Designing a minibinder against a Legionellaceae aromatic catabolism protein

The target is a protein from Legionellaceae, annotated for the catabolism of aromatic compounds. Its site is a mostly helical surface, rich in aromatic side chains and bordered by lysines and arginines.

Target sequence: MTLFKRFKYFLWYFGTFQVPLIGHLRPKLLVLNDDQIVMKIPLRRRSRNHLNSMYFGALAVGADVAGGLHAFYYANKEKLNLSLVFKSFHAEFLRRPESDVFFVCDSGKEVRAALFESKESGERVNKKVAIDAFVNYPEKPEKIAEFILELSVRVK

Starting binder, 65 residues in three helices: EDEIEAYAYHKLKKETRYFLENFMNLSDKEFVEIMRKGLEFLKENGDYEGIDYELAADVEEDLEQ

At the start, binder helix 1 lies against target Phe7, Phe10, Tyr13 and Phe17. Helix 2 covers target Tyr9 and Trp12, and helix 3 offers acidic side chains to target Lys5 and Lys8. Every structure and outcome here is a computed view of the interface, with nothing measured in a lab. Each variant is made from the running best and compared with it.

1. What happens when the starting binder takes L20F in helix 1 and L42K in helix 2? Result: The variant ranks lower and is dropped. Binder residue 20 keeps target Phe10 but trades Phe14 and Gln18 for Phe7, Phe72 and Asn76. Binder Lys42 lies where leucine did, against target Trp12, Thr16 and Phe17. A charge may suit that largely nonpolar patch poorly, though the mutations are not separated here.

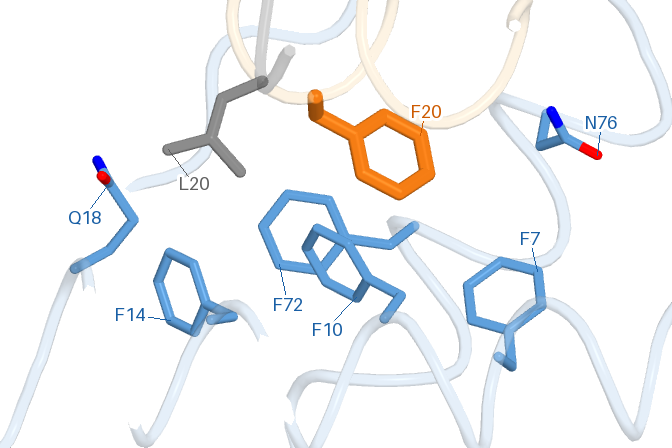
L20F among target Phe7, Phe10, Phe14, Gln18, Phe72 and Asn76, with the old side chain gray, the new one orange and target residues blue. These views use one predicted model apiece and draw its polar contacts as dashes; the text goes by what most predictions agree on, which may be fewer bonds.

2. How does the binder fare with F19L in helix 1 and D28E in helix 2? Result: It scores below the running best. Binder Leu19 still meets target Phe10 and Tyr13. Binder Glu28 holds on to target Met1 but loses the salt bridge to Arg6, which suggests that side-chain length matters here as well as charge.

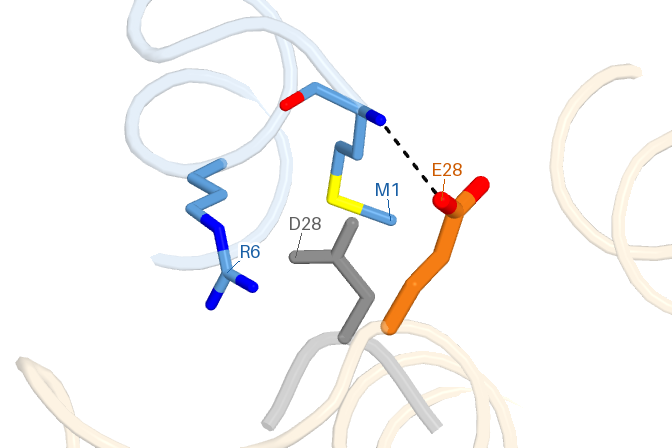
D28E beside target Met1 and Arg6.

3. What about lengthening an acid in helix 3, with D58E? Result: The mutation is predicted to be tolerated, with no gain, and is not kept. Glutamate gives up packing against target Lys5 but preserves the salt bridge to Lys8 and the contacts with Tyr9, so either acid seems to serve.

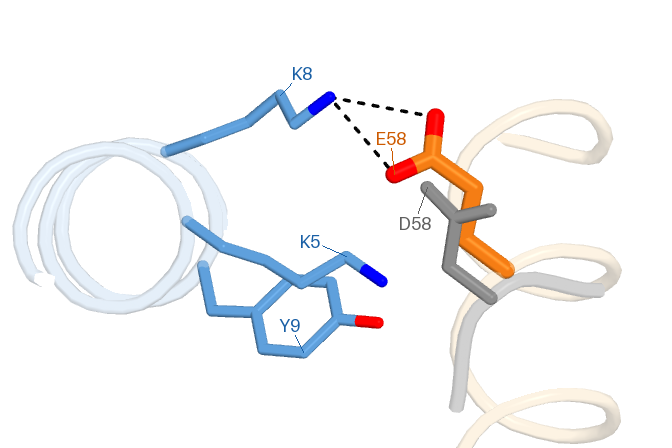
D58E with target Lys5, Lys8 and Tyr9.

4. What does F23I do, late in helix 1? Result: It ranks level with the running best, which stays. Isoleucine still touches target Phe7 and Phe10, and its backbone gains hydrogen bonds to Arg6 and Asn76. Meanwhile binder Leu20 leaves target Phe14 and Gln18 for Phe72, so gains and losses may cancel.

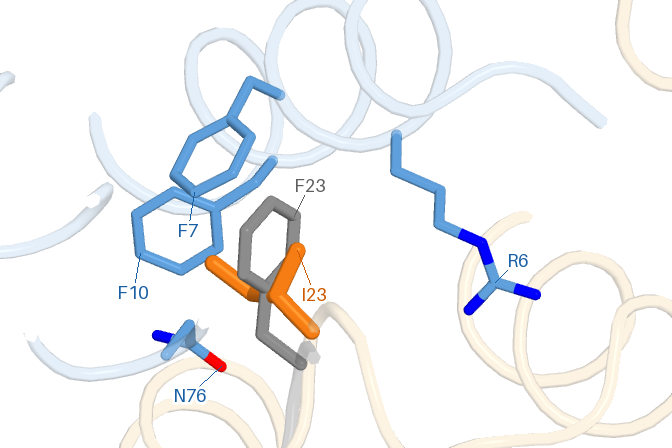
F23I near target Arg6, Phe7, Phe10 and Asn76, with the old binder laid onto the new pose.

5. And D52Q, in the loop before helix 3? Result: The variant is far inferior by the score. Both side chains only graze the target. Binder Val32 loses target Met1 and binder Leu55 loses target Tyr9, but these changes do not readily explain so large a fall.

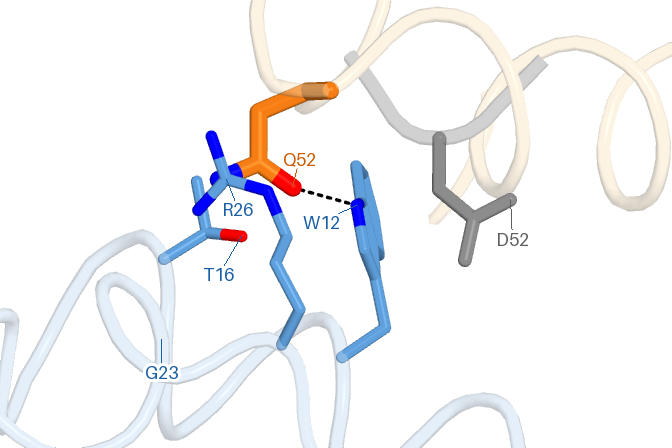
D52Q near target Trp12, Thr16, Gly23 and Arg26.

6. What does F19L do alone? Result: It scores about the same and is set aside. Leucine reaches target Phe10 and Tyr13 as phenylalanine does. This points to D28E, with its lost salt bridge, as the likelier cause of the decline in variant 2.

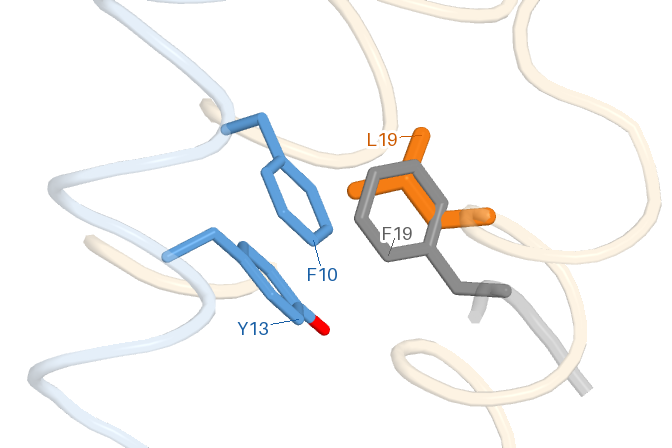
F19L against target Phe10 and Tyr13.

7. What if L20F is paired with T16V, one turn away in helix 1? Result: The variant ranks higher and becomes the running best. Binder Val16 gives up threonine's hydrogen bond to target Gln18 but still packs against Tyr13, Phe17 and Gln18. Binder Phe20 adds target Tyr13 to leucine's contacts with Phe10, Phe14 and Gln18. More nonpolar surface plausibly suits this aromatic face, although neither mutation can be credited alone.

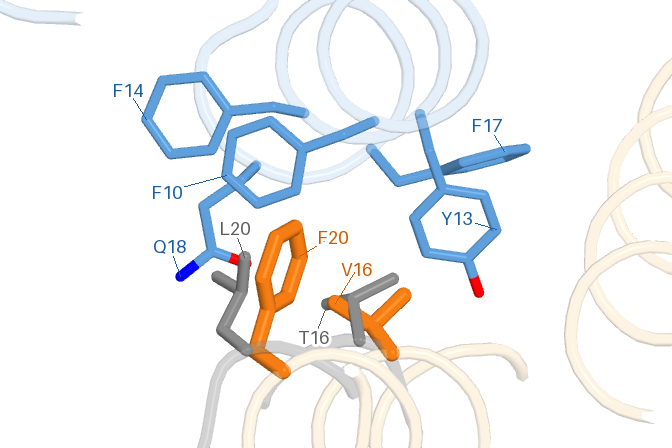
L20F and T16V with target Phe10, Tyr13, Phe14, Phe17 and Gln18.

8. How do G38E and L42K, both in helix 2, affect the design? Result: They are predicted to be severely damaging. The binder can no longer be placed reliably, so its new contacts are unknown. Beforehand, binder Gly38 sits close to target Trp12 and Phe17, and binder Leu42 rests on both. Charged side chains may crowd these rings or be costly to bury.

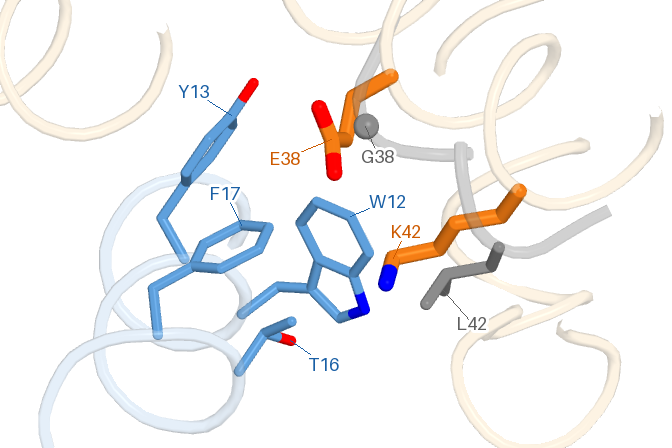
L42K and G38E with target Trp12, Tyr13, Thr16 and Phe17.

9. What follows from M24E in helix 1 and V59A in helix 3? Result: The variant scores far below the running best. Binder Glu24 touches target Ala75 but loses methionine's contacts with Asn76 and Lys79. Binder Ala59 stays against target Tyr9 without the backbone hydrogen bond. Both mutations remove nonpolar surface, and either could be responsible.

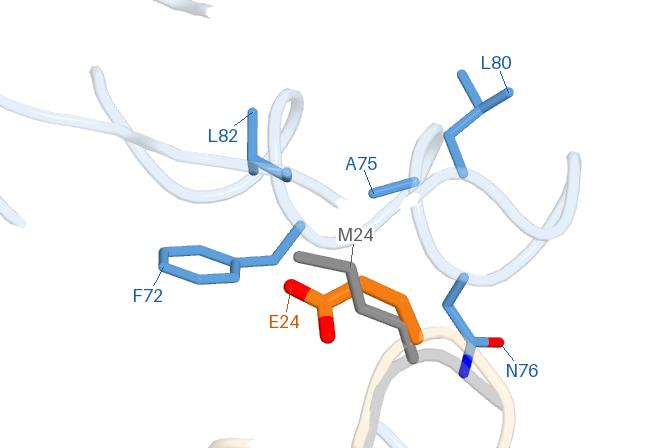
M24E near target Phe72, Ala75, Asn76 and Leu80, with the old binder laid onto the new pose.

10. Where do F19W in helix 1 and I34Q in helix 2 leave the binder? Result: It ranks lower. The pose shifts, with binder Trp19 extending to target Phe14 and Gln18 while binder Leu12 and Val16 come off target Phe17. Binder Gln34 only brushes target Tyr13, where isoleucine packed. The larger ring, the added polarity or both may disturb the fit.

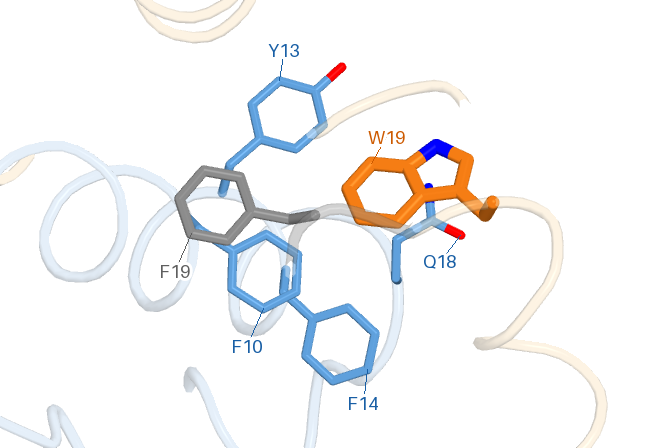
F19W with target Phe10, Tyr13, Phe14 and Gln18, with the old binder laid onto the new pose.

11. What of M35L in helix 2 with E49D in the following loop? Result: The pair is inferior by the score. Binder Leu35 keeps target Tyr9, Trp12 and Tyr13, and binder Asp49 even gains salt bridges to target Arg26 and Arg46. The contacts leave the decline unexplained, though flexible methionine may fit between the rings better than a branched side chain.

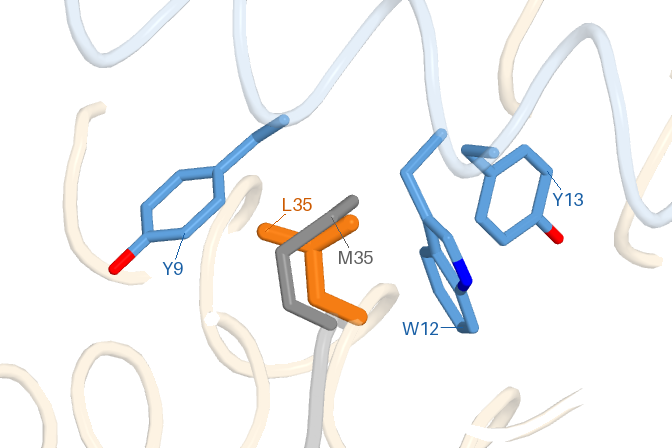
M35L among target Tyr9, Trp12 and Tyr13.

12. How does helix 2 respond to L39W and L42W? Result: The variant ranks far lower. Both new rings touch target Trp12, but binder residue 42 loses target Phe17. An aromatic surface does not always welcome more aromatics, and these may be too bulky for the space the leucines fill.

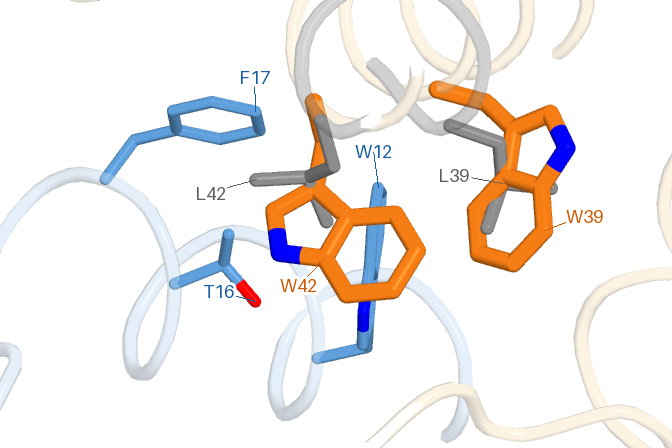
L42W and L39W with target Trp12, Thr16 and Phe17.

13. What comes of Y9S and F20V in helix 1? Result: The variant scores level with the running best and is not adopted. Binder residue 9 has no lasting target contact in either form. Binder Val20 keeps target Phe14 and Gln18 while losing Phe10 and Tyr13, so a ring at position 20 appears dispensable.

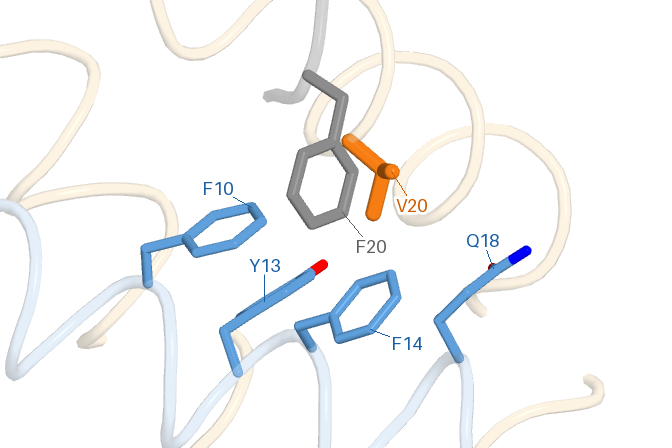
F20V with target Phe10, Tyr13, Phe14 and Gln18.

14. What happens when M35I in helix 2 accompanies D58E? Result: The combination is predicted to be damaging. Binder Ile35 still meets target Tyr9, Trp12 and Tyr13, while binder Glu58 keeps its bridge to target Lys8 but loses the backbone hydrogen bond to Tyr9. Since D58E alone is neutral in the starting binder, suspicion again falls on a branched replacement for methionine.

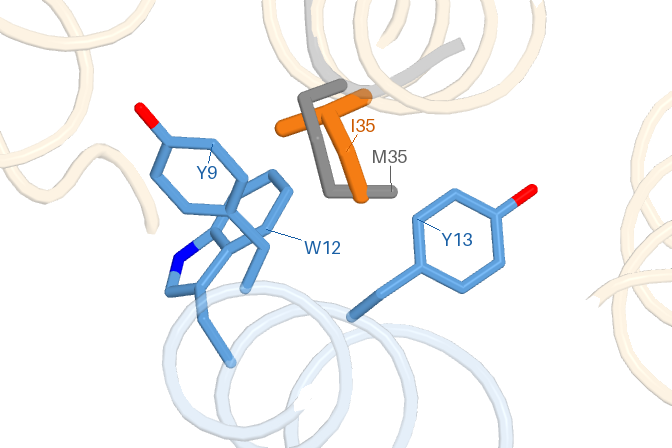
M35I among target Tyr9, Trp12 and Tyr13.

15. What does an added hydroxyl do in helix 1, with F23Y? Result: The variant is superior by the score and becomes the running best. Binder Tyr23 retains target Phe7, Phe10 and Asn76, packs against Phe72 and hydrogen bonds to that residue's backbone. Its own backbone bonds to target Arg6. The hydroxyl probably anchors the ring, outweighing the contacts that binder Phe20 gives up.

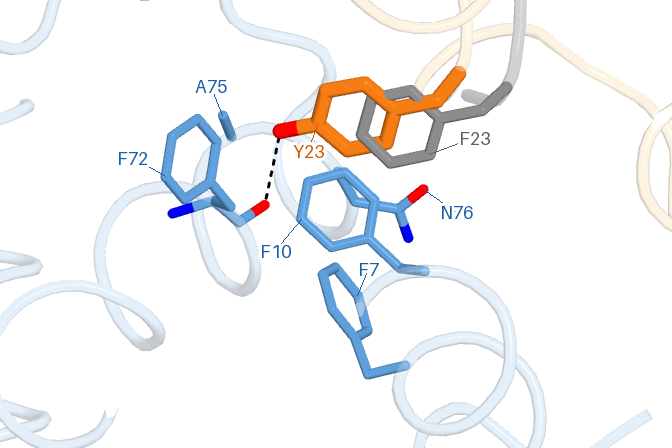
F23Y with target Phe7, Phe10, Phe72, Ala75 and Asn76.

16. How about N25Y at the end of helix 1 with I34P in helix 2? Result: The pair scores above the running best and is carried forward. Binder Tyr25 lies against target Lys79, which asparagine hardly reached, and a ring can pack well along lysine's carbon chain. Proline often strains a helix, yet binder Pro34 maintains the contact with target Tyr13. Their separate contributions are unknown.

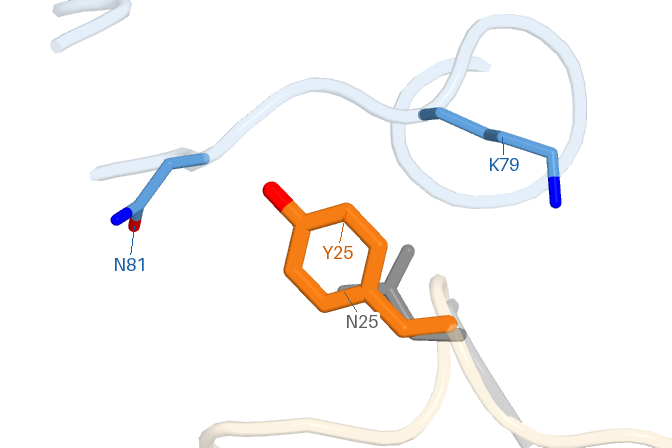
N25Y beside target Lys79 and Asn81.

17. What do E44N in helix 2 and G50Y in the following loop bring? Result: They are predicted to be advantageous, and both join the running best. Binder Tyr50 keeps the backbone hydrogen bond to target Trp12, adds packing against Thr16, Pro20, Gly23 and His24, and hydrogen bonds to the backbone of Pro20. Binder residue 44 makes no stable target contact before or after, so the tyrosine is the likelier contributor, though it is not tested alone.

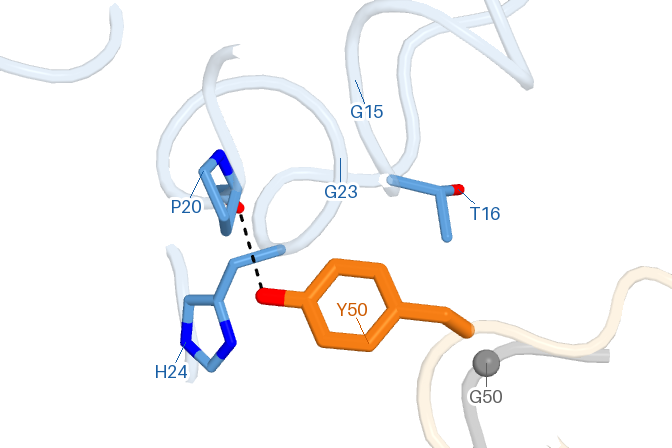
G50Y with target Gly15, Thr16, Pro20, Gly23 and His24.

18. What is the effect of V16N and M24N in helix 1? Result: The variant ranks lower. Binder Asn16 forms hydrogen bonds with target Tyr13 and Gln18, and binder Asn24 with the backbone of target Asn76 and Leu80. However, binder Phe20 loses target Phe10, Tyr13 and Gln18. The new bonds may not repay the lost packing and the cost of stripping water from the amides.

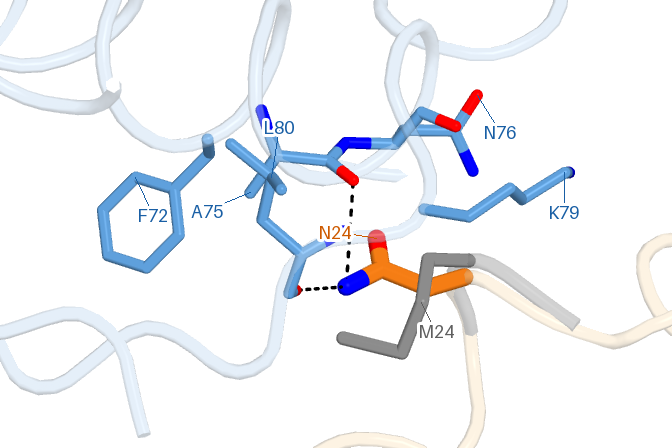
M24N with target Phe72, Ala75, Asn76, Lys79 and Leu80.

19. How does D58E fare alongside K43E in helix 2? Result: The pair is predicted to be tolerated, leaving the running best unchanged. Binder residue 43 has no consistent target contact with either charge. Binder Glu58 keeps target Lys5 and Tyr9 and adds a salt bridge to Lys8, which may be too exposed to water to count for much.

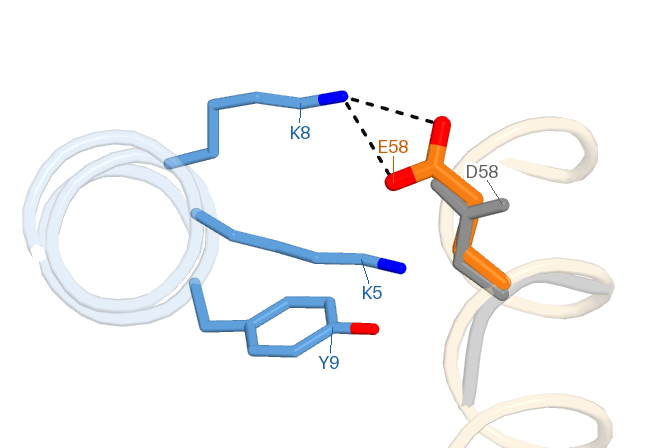
D58E beside target Lys5, Lys8 and Tyr9.

The overall best is variant 17, carrying T16V, L20F, F23Y, N25Y, I34P, E44N and G50Y. It ranks far higher than the start, and its interface is predicted with confidence.

Final sequence: EDEIEAYAYHKLKKEVRYFFENYMYLSDKEFVEPMRKGLEFLKNNGDYEYIDYELAADVEEDLEQ

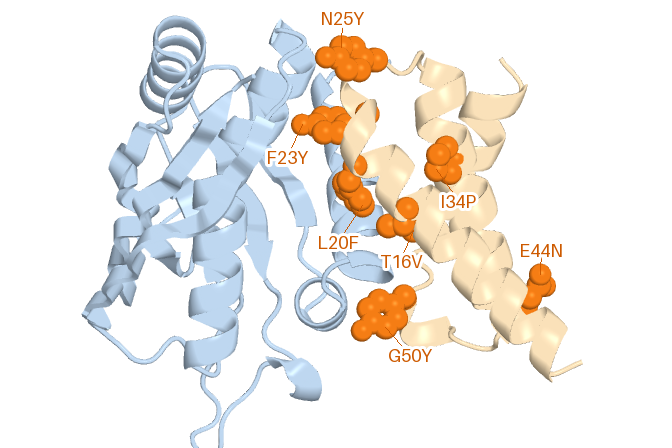
The whole final complex, with the target pale blue, the binder pale orange and side chains that differ from the start as orange spheres.

What, then, does this target want? The predictions favor a nonpolar core over its aromatic helix. Binder Val16, Phe19 and Phe20 cover target Phe10, Tyr13, Phe14 and Phe17, with smaller nonpolar side chains tolerated at 19 and 20. Binder Phe31, Met35, Leu39, Leu42, Leu55 and Val59 surround target Tyr9 and Trp12.

At the edges, the predictions favor tyrosines that both pack and hydrogen bond to the target backbone, clearly at binder position 23 and probably at 50, along with binder Met24 and Tyr25 against target Lys79. Acids suit the basic rim: aspartate appears preferable at binder position 28, opposite target Arg6, while either acid serves at 58.

The predictions disfavor glutamine in place of binder Asp52. On the evidence of paired mutations, they also disfavor charges at binder positions 24, 38 and 42, asparagines at 16 and 24, tryptophans at 19, 39 and 42, and branched side chains at 35. Added hydrogen bonds or salt bridges do not by themselves ensure a better predicted interface.